# Eighteen-Residue Labels Aside: A Nanobody Meets a Helix-Turn-Helix Protein

The starting design is a 116-residue nanobody modelled against an HTH domain-containing protein from Haloferacaceae, where it lies across loops and their neighbouring helices. All structures and binding effects here are computational predictions, with no experimental measurements behind them.

Target sequence: MTRNRDEEGKFTELTTSESVLKILENSDDPVMTATEIADKLDVSRDTVGRKLAQLAEVDKVGRKEVGARSVVWWIK

Starting nanobody: QLQLVESGGGLVQAGGSLRLSCTASGSTNTMGWFRQGPGKEREFVAVIDWKGDFTYYVDSVKGRFTISRDNAKNTLYLQMNSLKSEDTAVYYCAAKESRDDEEQYWGKGTRVTVSS

A model of the two together, with the target as the first chain:
Amino acid sequence: MTRNRDEEGKFTELTTSESVLKILENSDDPVMTATEIADKLDVSRDTVGRKLAQLAEVDKVGRKEVGARSVVWWIK
Amino acid sequence: QLQLVESGGGLVQAGGSLRLSCTASGSTNTMGWFRQGPGKEREFVAVIDWKGDFTYYVDSVKGRFTISRDNAKNTLYLQMNSLKSEDTAVYYCAAKESRDDEEQYWGKGTRVTVSS
């Protein structure tokens, strides 16, 4: 069995979906933006955006556009 | 190019402690530890940001392991207390060079064996 398939790469990432969930769980605010999460994790906003999209696909976070340019996220 | 060298592994009895170190050859941003037990896939253990303000641990080690770093020495640490046989694994250091870097660099690993 080969070990370097794309699916196995998910177990090697320093910025995990669980880290993003932990930021949301520990937040004093009911929602956060991707930029706020990225600043707390000290990673790029793009990295956080990808993790949030993955979490939304499995219904672990909610997403809402607020105003014309902002998206907020929360843990479900 | 970025080189990561782990040390501090060894044989320890259950209930014991070990401190792992990982020294980086250059600038690092996010750093963390992974491990691979016999016959298992590599799994996430812990992560720390550059300033040390954020840490996160897999549930199985929470309360027993502490990740820390000393940026003056370019060194990452993992203090492992109350070791269990299921902690037996090769432990790998991982790092990114910058906040925007998607590539991760890896050490060669250090072996930890916990005897019962």
């Amino acid at each position: 069995m080969t070990r370097n398939r794309d699916e196995e790469g998910k177990f090697t990432e320093l910025t995990t979906s669980e880290s993003v969930l932990k930021i949301l769980e520990n937040s004093d605010d009911p929602v956060m933006t991707a930029t706020e999460i990225a600043d707390k994790l000290d990673v790029s906003r793009d990295t956080v955006g990808r993790k949030l999209a993955q979490l939304a696909e499995v219904d672990k976070v909610g997403r809402k556009e607020v105003g014309a340019r902002s998206v907020v996220w929360w843990i479900k | 190019q970025l080189q990561l060298v782990e040390s501090g592994g060894g044989l320890v009895q259950a209930g014991g402690s070990l401190r792992l170190s990982c020294t980086a050859s250059g600038s690092t941003n996010t750093m963390g530890w992974f491990r691979q037990g016999p016959g298992k896939e590599r799994e996430f253990v812990a992560v720390i940001d550059w300033k040390g303000d954020f840490t996160y641990y897999v549930d199985s080690v929470k309360g027993r392991f502490t990740i820390s770093r000393d940026n003056a020495k370019n060194t990452l640490y993992l203090q492992m207390n109350s070791l269990k046989s299921e902690d037996t694994a090769v432990y790998y250091c991982a790092a990114k060079e910058s906040r925007d870097d998607e590539e991760q660099y890896w050490g060669k690993g250090t072996r930890v064996t916990v005897s019962s």

Residues are numbered sequentially along each chain, without an antibody numbering scheme.

The target loop from Phe11 to Thr16 rests against the binder's Thr30, Phe34, Phe44, Val47, Ala94, Gln104 and Trp106, most of which gather around target Leu14. Binder Phe54 and Tyr56 lean on the helices. Elsewhere the interface is charged: binder Arg99 pairs with target Asp39 and Asp42, and binder Glu102 with target Arg50.

Each step mutates the best binder so far, called the parent, and is compared with it.

## 1. Phe54Tyr

Applied to this binder, Phe54Tyr is predicted to be detrimental to binding. The parent's Phe54 sits against target Ser19, Ile23 and Leu41, while the variant cannot be placed reliably. The added hydroxyl may be awkward to bury in this largely hydrophobic patch. The parent stays.

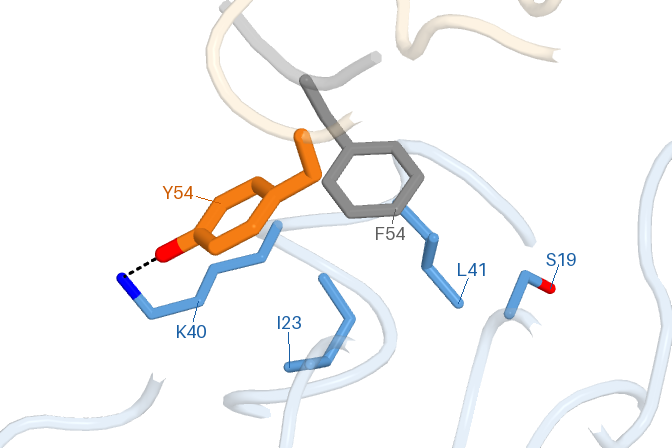
Phe54Tyr, with the old side chain in gray, the new one in orange, and target Ser19, Ile23, Lys40 and Leu41 in blue. Here and below, any dashes link polar atoms that lie close in one sampled model; the discussion ignores those that don't recur across predictions.

## 2. Arg99His

With Arg99His, predicted binding goes down. Besides its salt bridges, Arg99 lies against target Asp42 and Val43, hydrogen-bonds to the Val43 backbone, and pairs backbone to backbone with Ser44. The variant's pose is uncertain, but a shorter, mostly neutral histidine probably serves this acidic patch poorly. Arginine is kept.

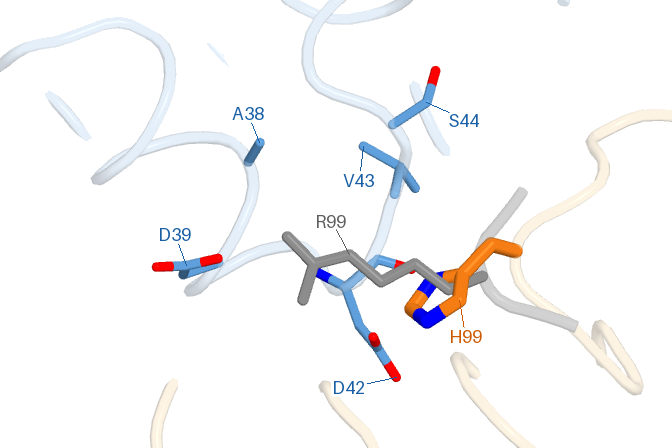
Arg99His beside target Asp39, Asp42, Val43 and Ser44.

## 3. Gln104Leu

Gln104Leu makes the nanobody a worse predicted binder. Gln104 hydrogen-bonds to the backbone of target Thr12 and Leu14 and rests on Glu13 and Leu14. No dependable pose emerges with leucine, whose side chain cannot form such bonds. That is the likely cost, and the mutation is dropped.

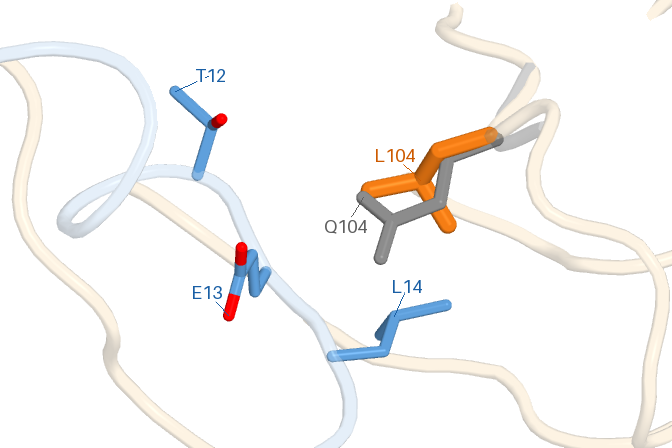
Gln104Leu laid onto the parent's pose, with target Thr12, Glu13 and Leu14.

## 4. Phe54Ile + Arg99His

Together, Phe54Ile + Arg99His are predicted to harm binding. They remove both the ring against target Ile23 and Leu41 and the charge facing Asp39 and Asp42, leaving the binder's placement unclear. Arg99His is unfavourable alone, so this pair says little about isoleucine. Neither is kept.

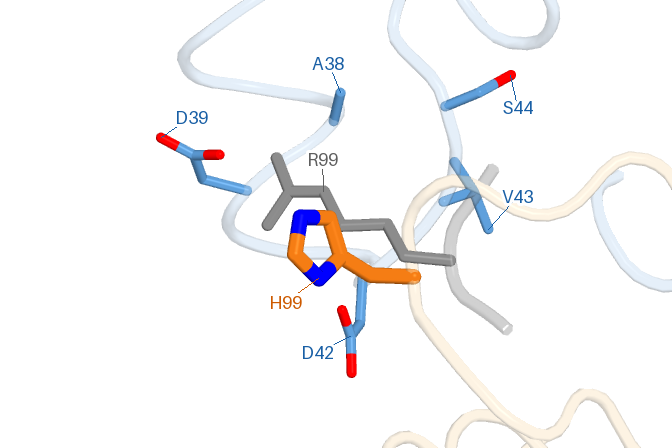
Arg99His from the double mutant, near target Asp39, Asp42 and Val43.

## 5. Arg99Phe

Computed binding falls with Arg99Phe, and the complex has no well-defined arrangement. Phenylalanine offers packing surface, but no charge for the target's aspartates and no side-chain donor for its Val43 backbone. Bulk alone seems insufficient, so the parent stands.

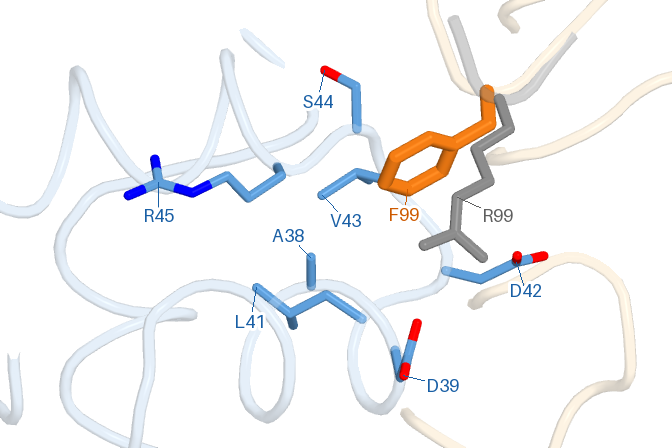
Arg99Phe overlaid on the parent's pose, near target Asp39, Asp42, Val43 and Ser44.

## 6. Tyr56Arg + Asp100His

Tyr56Arg + Asp100His is expected to make the design bind worse. In the parent, Tyr56 lies against target Glu18 and Lys22, while Asp100 only grazes target Ser44. Losing the ring or bringing a positive charge near Lys22 could hurt, but the new pose is unreliable and the mutations' effects cannot be separated. Both are discarded.

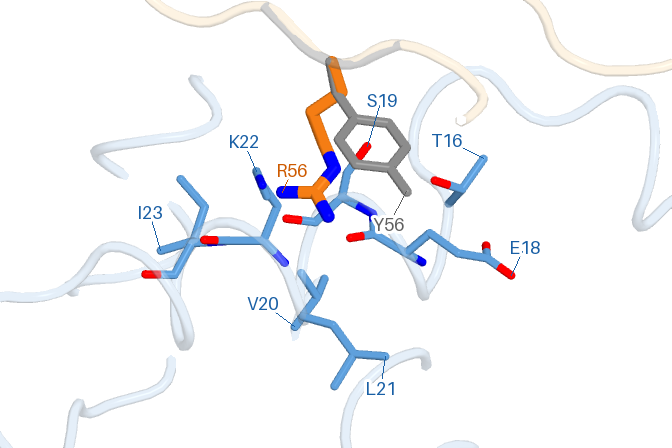
Tyr56Arg laid onto the parent's pose, beside target Glu18, Ser19 and Lys22.

## 7. Arg99Tyr

In this binder, Arg99Tyr is predicted to be unfavourable. Tyrosine can donate a hydrogen bond, yet it cannot reproduce arginine's salt bridges to target Asp39 and Asp42. The variant finds no convincing pose, and missing charge is again a plausible cause. Arg99 remains.

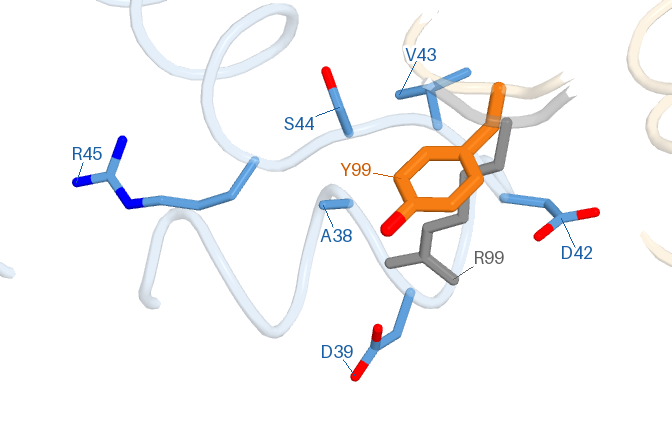
Arg99Tyr superimposed on the parent's pose, with target Asp39, Asp42, Val43 and Ser44.

## 8. Phe54Ile

With Phe54Ile alone, modelled binding drops and the docking is uncertain. Isoleucine is hydrophobic, but its short, branched shape may not span target Ser19, Ile23 and Leu41 as the ring does. Taken with step 1, this suggests that both shape and polarity matter here. Phe54 stays.

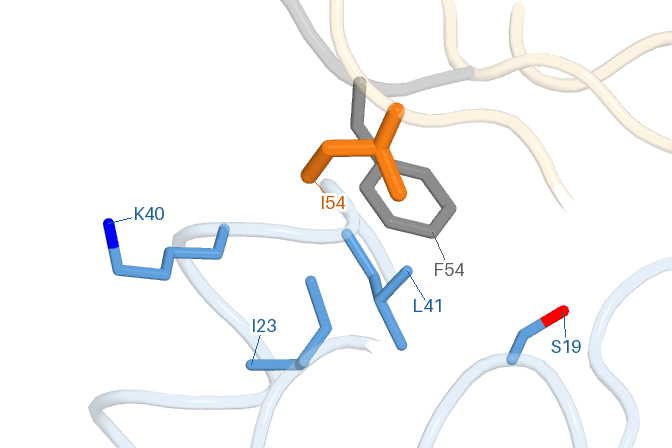
Phe54Ile among target Ser19, Ile23, Lys40 and Leu41.

## 9. Asn29Gly + Arg99Ile

Asn29Gly + Arg99Ile gives a weaker predicted binder. Both original residues engage target Asp42, Asn29 by a hydrogen bond and Arg99 by a salt bridge. Neither replacement side chain can do the same, which may explain why no trustworthy pose appears. The pair is set aside.

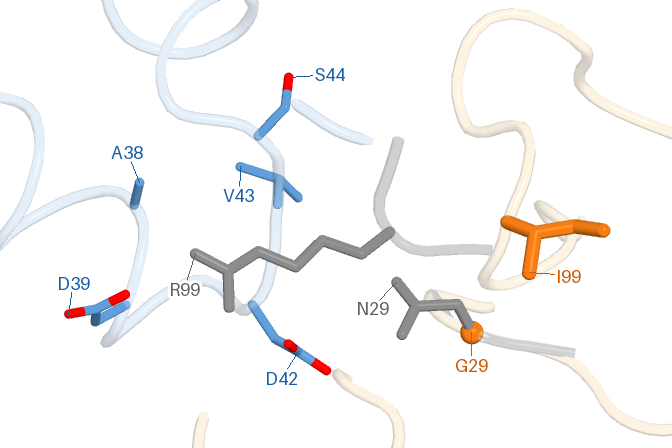
Arg99Ile and Asn29Gly laid onto the parent's pose, near target Asp39, Asp42 and Val43.

## 10. Gly32Val

Applied to the parent, Gly32Val is predicted to impair binding. Gly32 just brushes target Leu14, and with valine the binder's position is unresolved. Glycine may be leaving room that the leucine or nearby binder residues need. It is retained.

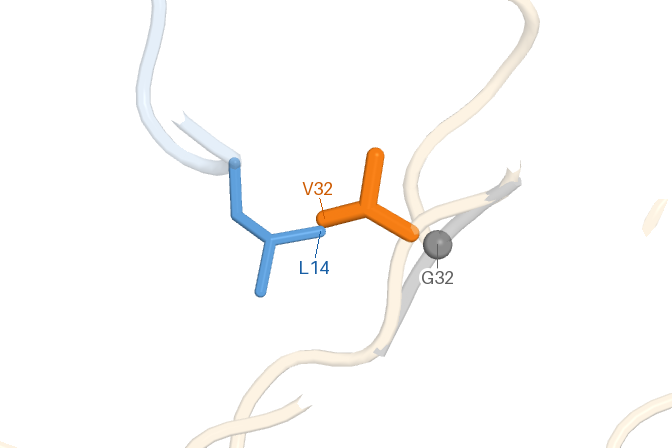
Gly32Val overlaid on the parent's pose, next to target Leu14.

## 11. Asp100Tyr

With Asp100Tyr, predicted binding goes up. Asp100 hardly meets target Ser44, and Tyr100 makes no consistent target contact, so the contacts do not explain the gain. Removing a negative charge near the target's acidic patch is one possibility. This variant becomes the parent.

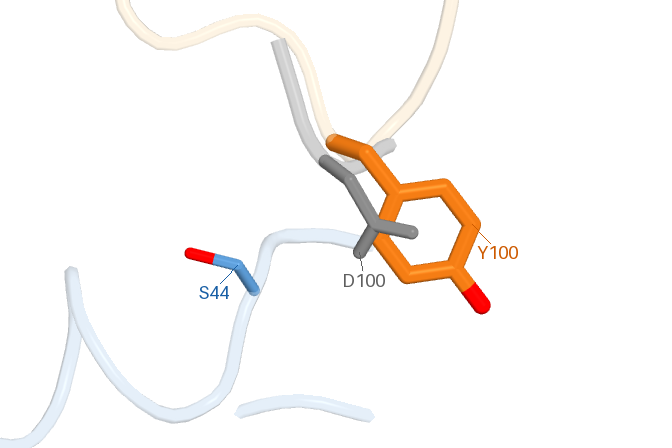
Asp100Tyr with target Ser44.

## 12. Val47Phe

Val47Phe makes the nanobody bind far worse in the prediction. Val47 is part of the cluster around target Leu14, and the variant has no reliable fit. A much larger ring probably crowds an already occupied space. Valine stays.

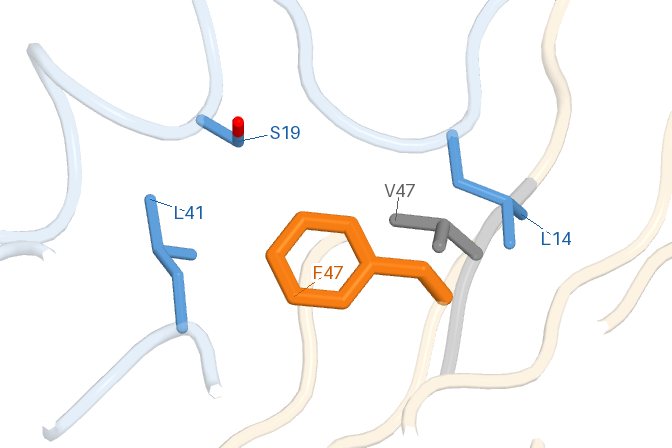
Val47Phe near target Leu14, Ser19 and Leu41.

## 13. Asn29Arg

Asn29Arg is predicted to benefit binding. A hydrogen bond to target Asp42 becomes a salt bridge. Meanwhile binder Arg99 gives up its own bridge to Asp42 and gains a hydrogen bond to the target's Ala38 backbone, and binder Tyr100 settles against target Ser44.

Target Asp39 and Asp42 now each have their own arginine, which may satisfy the acidic patch better than sharing one. Arg29 is carried forward alongside Tyr100.

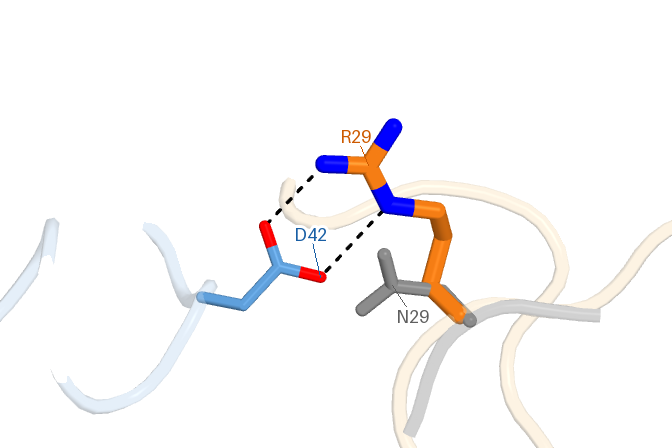
Asn29Arg with target Asp42.

## 14. Met31Trp + Gln104Leu

With Met31Trp + Gln104Leu, computed binding falls sharply. In this parent, Met31 only skims target Leu14, while Gln104 rests on it and hydrogen-bonds to the Thr12 backbone. The variant cannot be positioned with confidence. Leucine lacks the bonding amide and tryptophan may add crowding, though their shares are unknown. Neither is adopted.

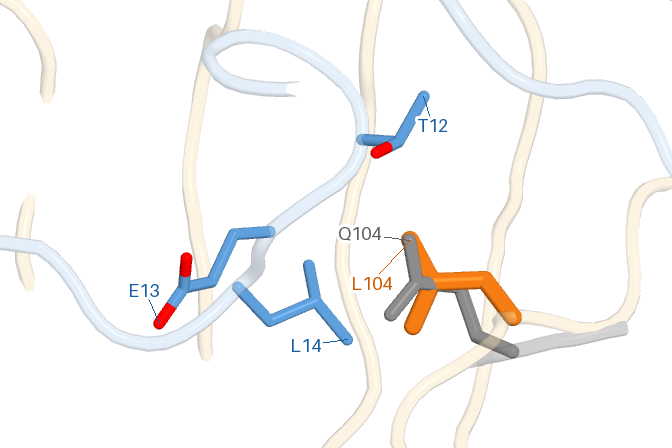
Gln104Leu from the double mutant, beside target Thr12, Glu13 and Leu14.

## 15. Asp49Asn + Glu102Asp

Asp49Asn + Glu102Asp makes the design a far better predicted binder. Asp49 has only glancing contact with target Lys40, Leu41 and Asp42, whereas Asn49 hydrogen-bonds to the Lys40 backbone. The shorter Asp102 keeps the salt bridge to target Arg50 and adds a hydrogen bond to Thr47.

Binder Gln104 also regains its contact with target Glu13 and its bond to the Leu14 backbone. Binder Arg99 loses its bond to target Ala38, and Tyr100 no longer rests on target Ser44.

Asparagine plausibly helps by supplying a donor and removing a negative charge near Asp42, while aspartate may fit better beside Thr47. Neither can be credited alone, and both enter the parent.

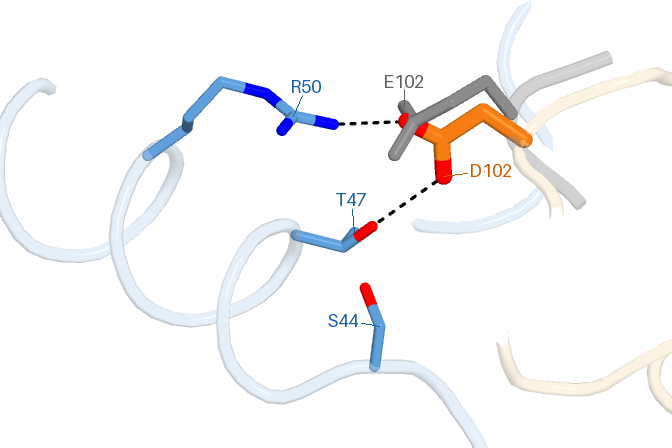
Glu102Asp with target Ser44, Thr47 and Arg50.

## 16. Arg99Ser

Applied to this parent, Arg99Ser is predicted to be strongly detrimental. Serine still touches target Asp42 and Val43 and keeps the backbone pairing with Ser44, but the Asp39 salt bridge and the hydrogen bond to the Val43 backbone disappear.

Binder Arg29 gains packing against target Asp42, and binder Thr30 bonds to the backbone of target Leu41 and Asp42, without making up the loss. This points to arginine's long, charged side chain as the valuable part, and it is kept.

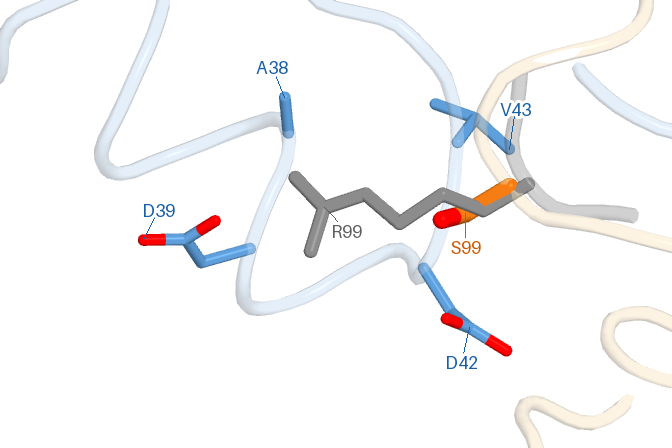
Arg99Ser beside target Ala38, Asp39, Asp42 and Val43.

## 17. Glu97Val + Gln104Leu

Predicted binding drops steeply with Glu97Val + Gln104Leu. Position 97 has no persistent target contact before or after. Leu104 still leans on target Leu14 but loses the Glu13 contact and the bonds to the Thr12 and Leu14 backbone. That agrees with step 3, although an indirect effect of Val97 is possible. The parent is unchanged.

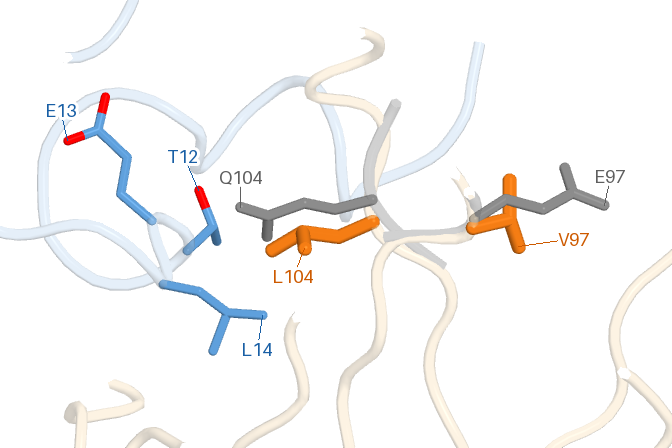
Gln104Leu and Glu97Val with target Thr12, Glu13 and Leu14.

## 18. Ala95Trp + Arg99Ile

Ala95Trp + Arg99Ile is expected to make binding much worse. Tryptophan, like alanine, scarcely reaches target Leu14. Ile99 keeps the same contacts as serine did, again losing the salt bridge to target Asp39 and the bond to the Val43 backbone. Binder Phe34 also loses contact with target Phe11, and the binder's Thr55 backbone loses a hydrogen bond to target Lys22. The missing arginine probably contributes, but the tryptophan may too. Both mutations are dropped.

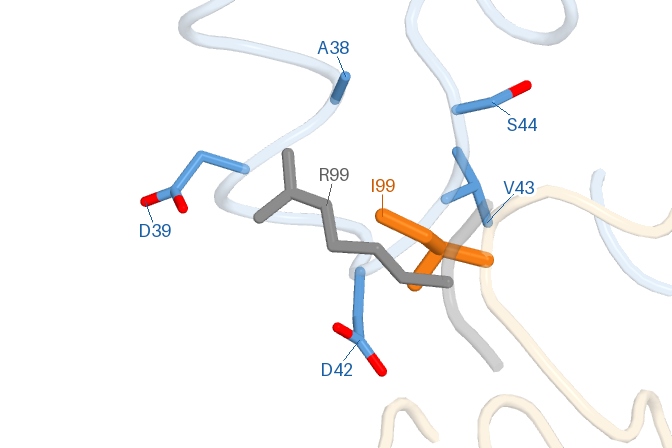
Arg99Ile near target Asp39, Asp42, Val43 and Ser44.

## What this target wants

The best design in the series carries Asn29Arg + Asp49Asn + Asp100Tyr + Glu102Asp. It has a confidently modelled interface and is predicted to bind far better than the start.

Final nanobody: QLQLVESGGGLVQAGGSLRLSCTASGSTRTMGWFRQGPGKEREFVAVINWKGDFTYYVDSVKGRFTISRDNAKNTLYLQMNSLKSEDTAVYYCAAKESRYDDEQYWGKGTRVTVSS

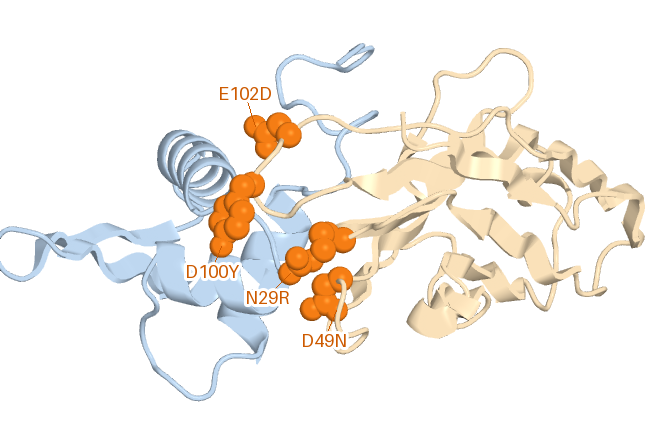
The whole final complex, with the target in pale blue, the binder in pale orange, and side chains that differ from the start as orange spheres.

The predictions favour complementary charges: binder Arg99 for target Asp39, Arg29 for target Asp42, and an acid at 102 for target Arg50. The best design also pairs Asp102 with a neutral hydrogen-bond donor, Asn49. At 100, tyrosine is preferred to aspartate, though it has no steady contact in the final model.

Around target Leu14, they favour keeping the existing fit, which includes binder Thr30, Phe34, Val47 and Ala94, with Gln104's amide bonding to the loop's backbone. Against the helices, the preferred design has a plain aromatic ring at 54 and retains Tyr56.

The changes to avoid, by these predictions, are extra bulk at binder positions 32 and 47, tyrosine or isoleucine at 54, leucine at 104, and trading Arg99 for an uncharged side chain.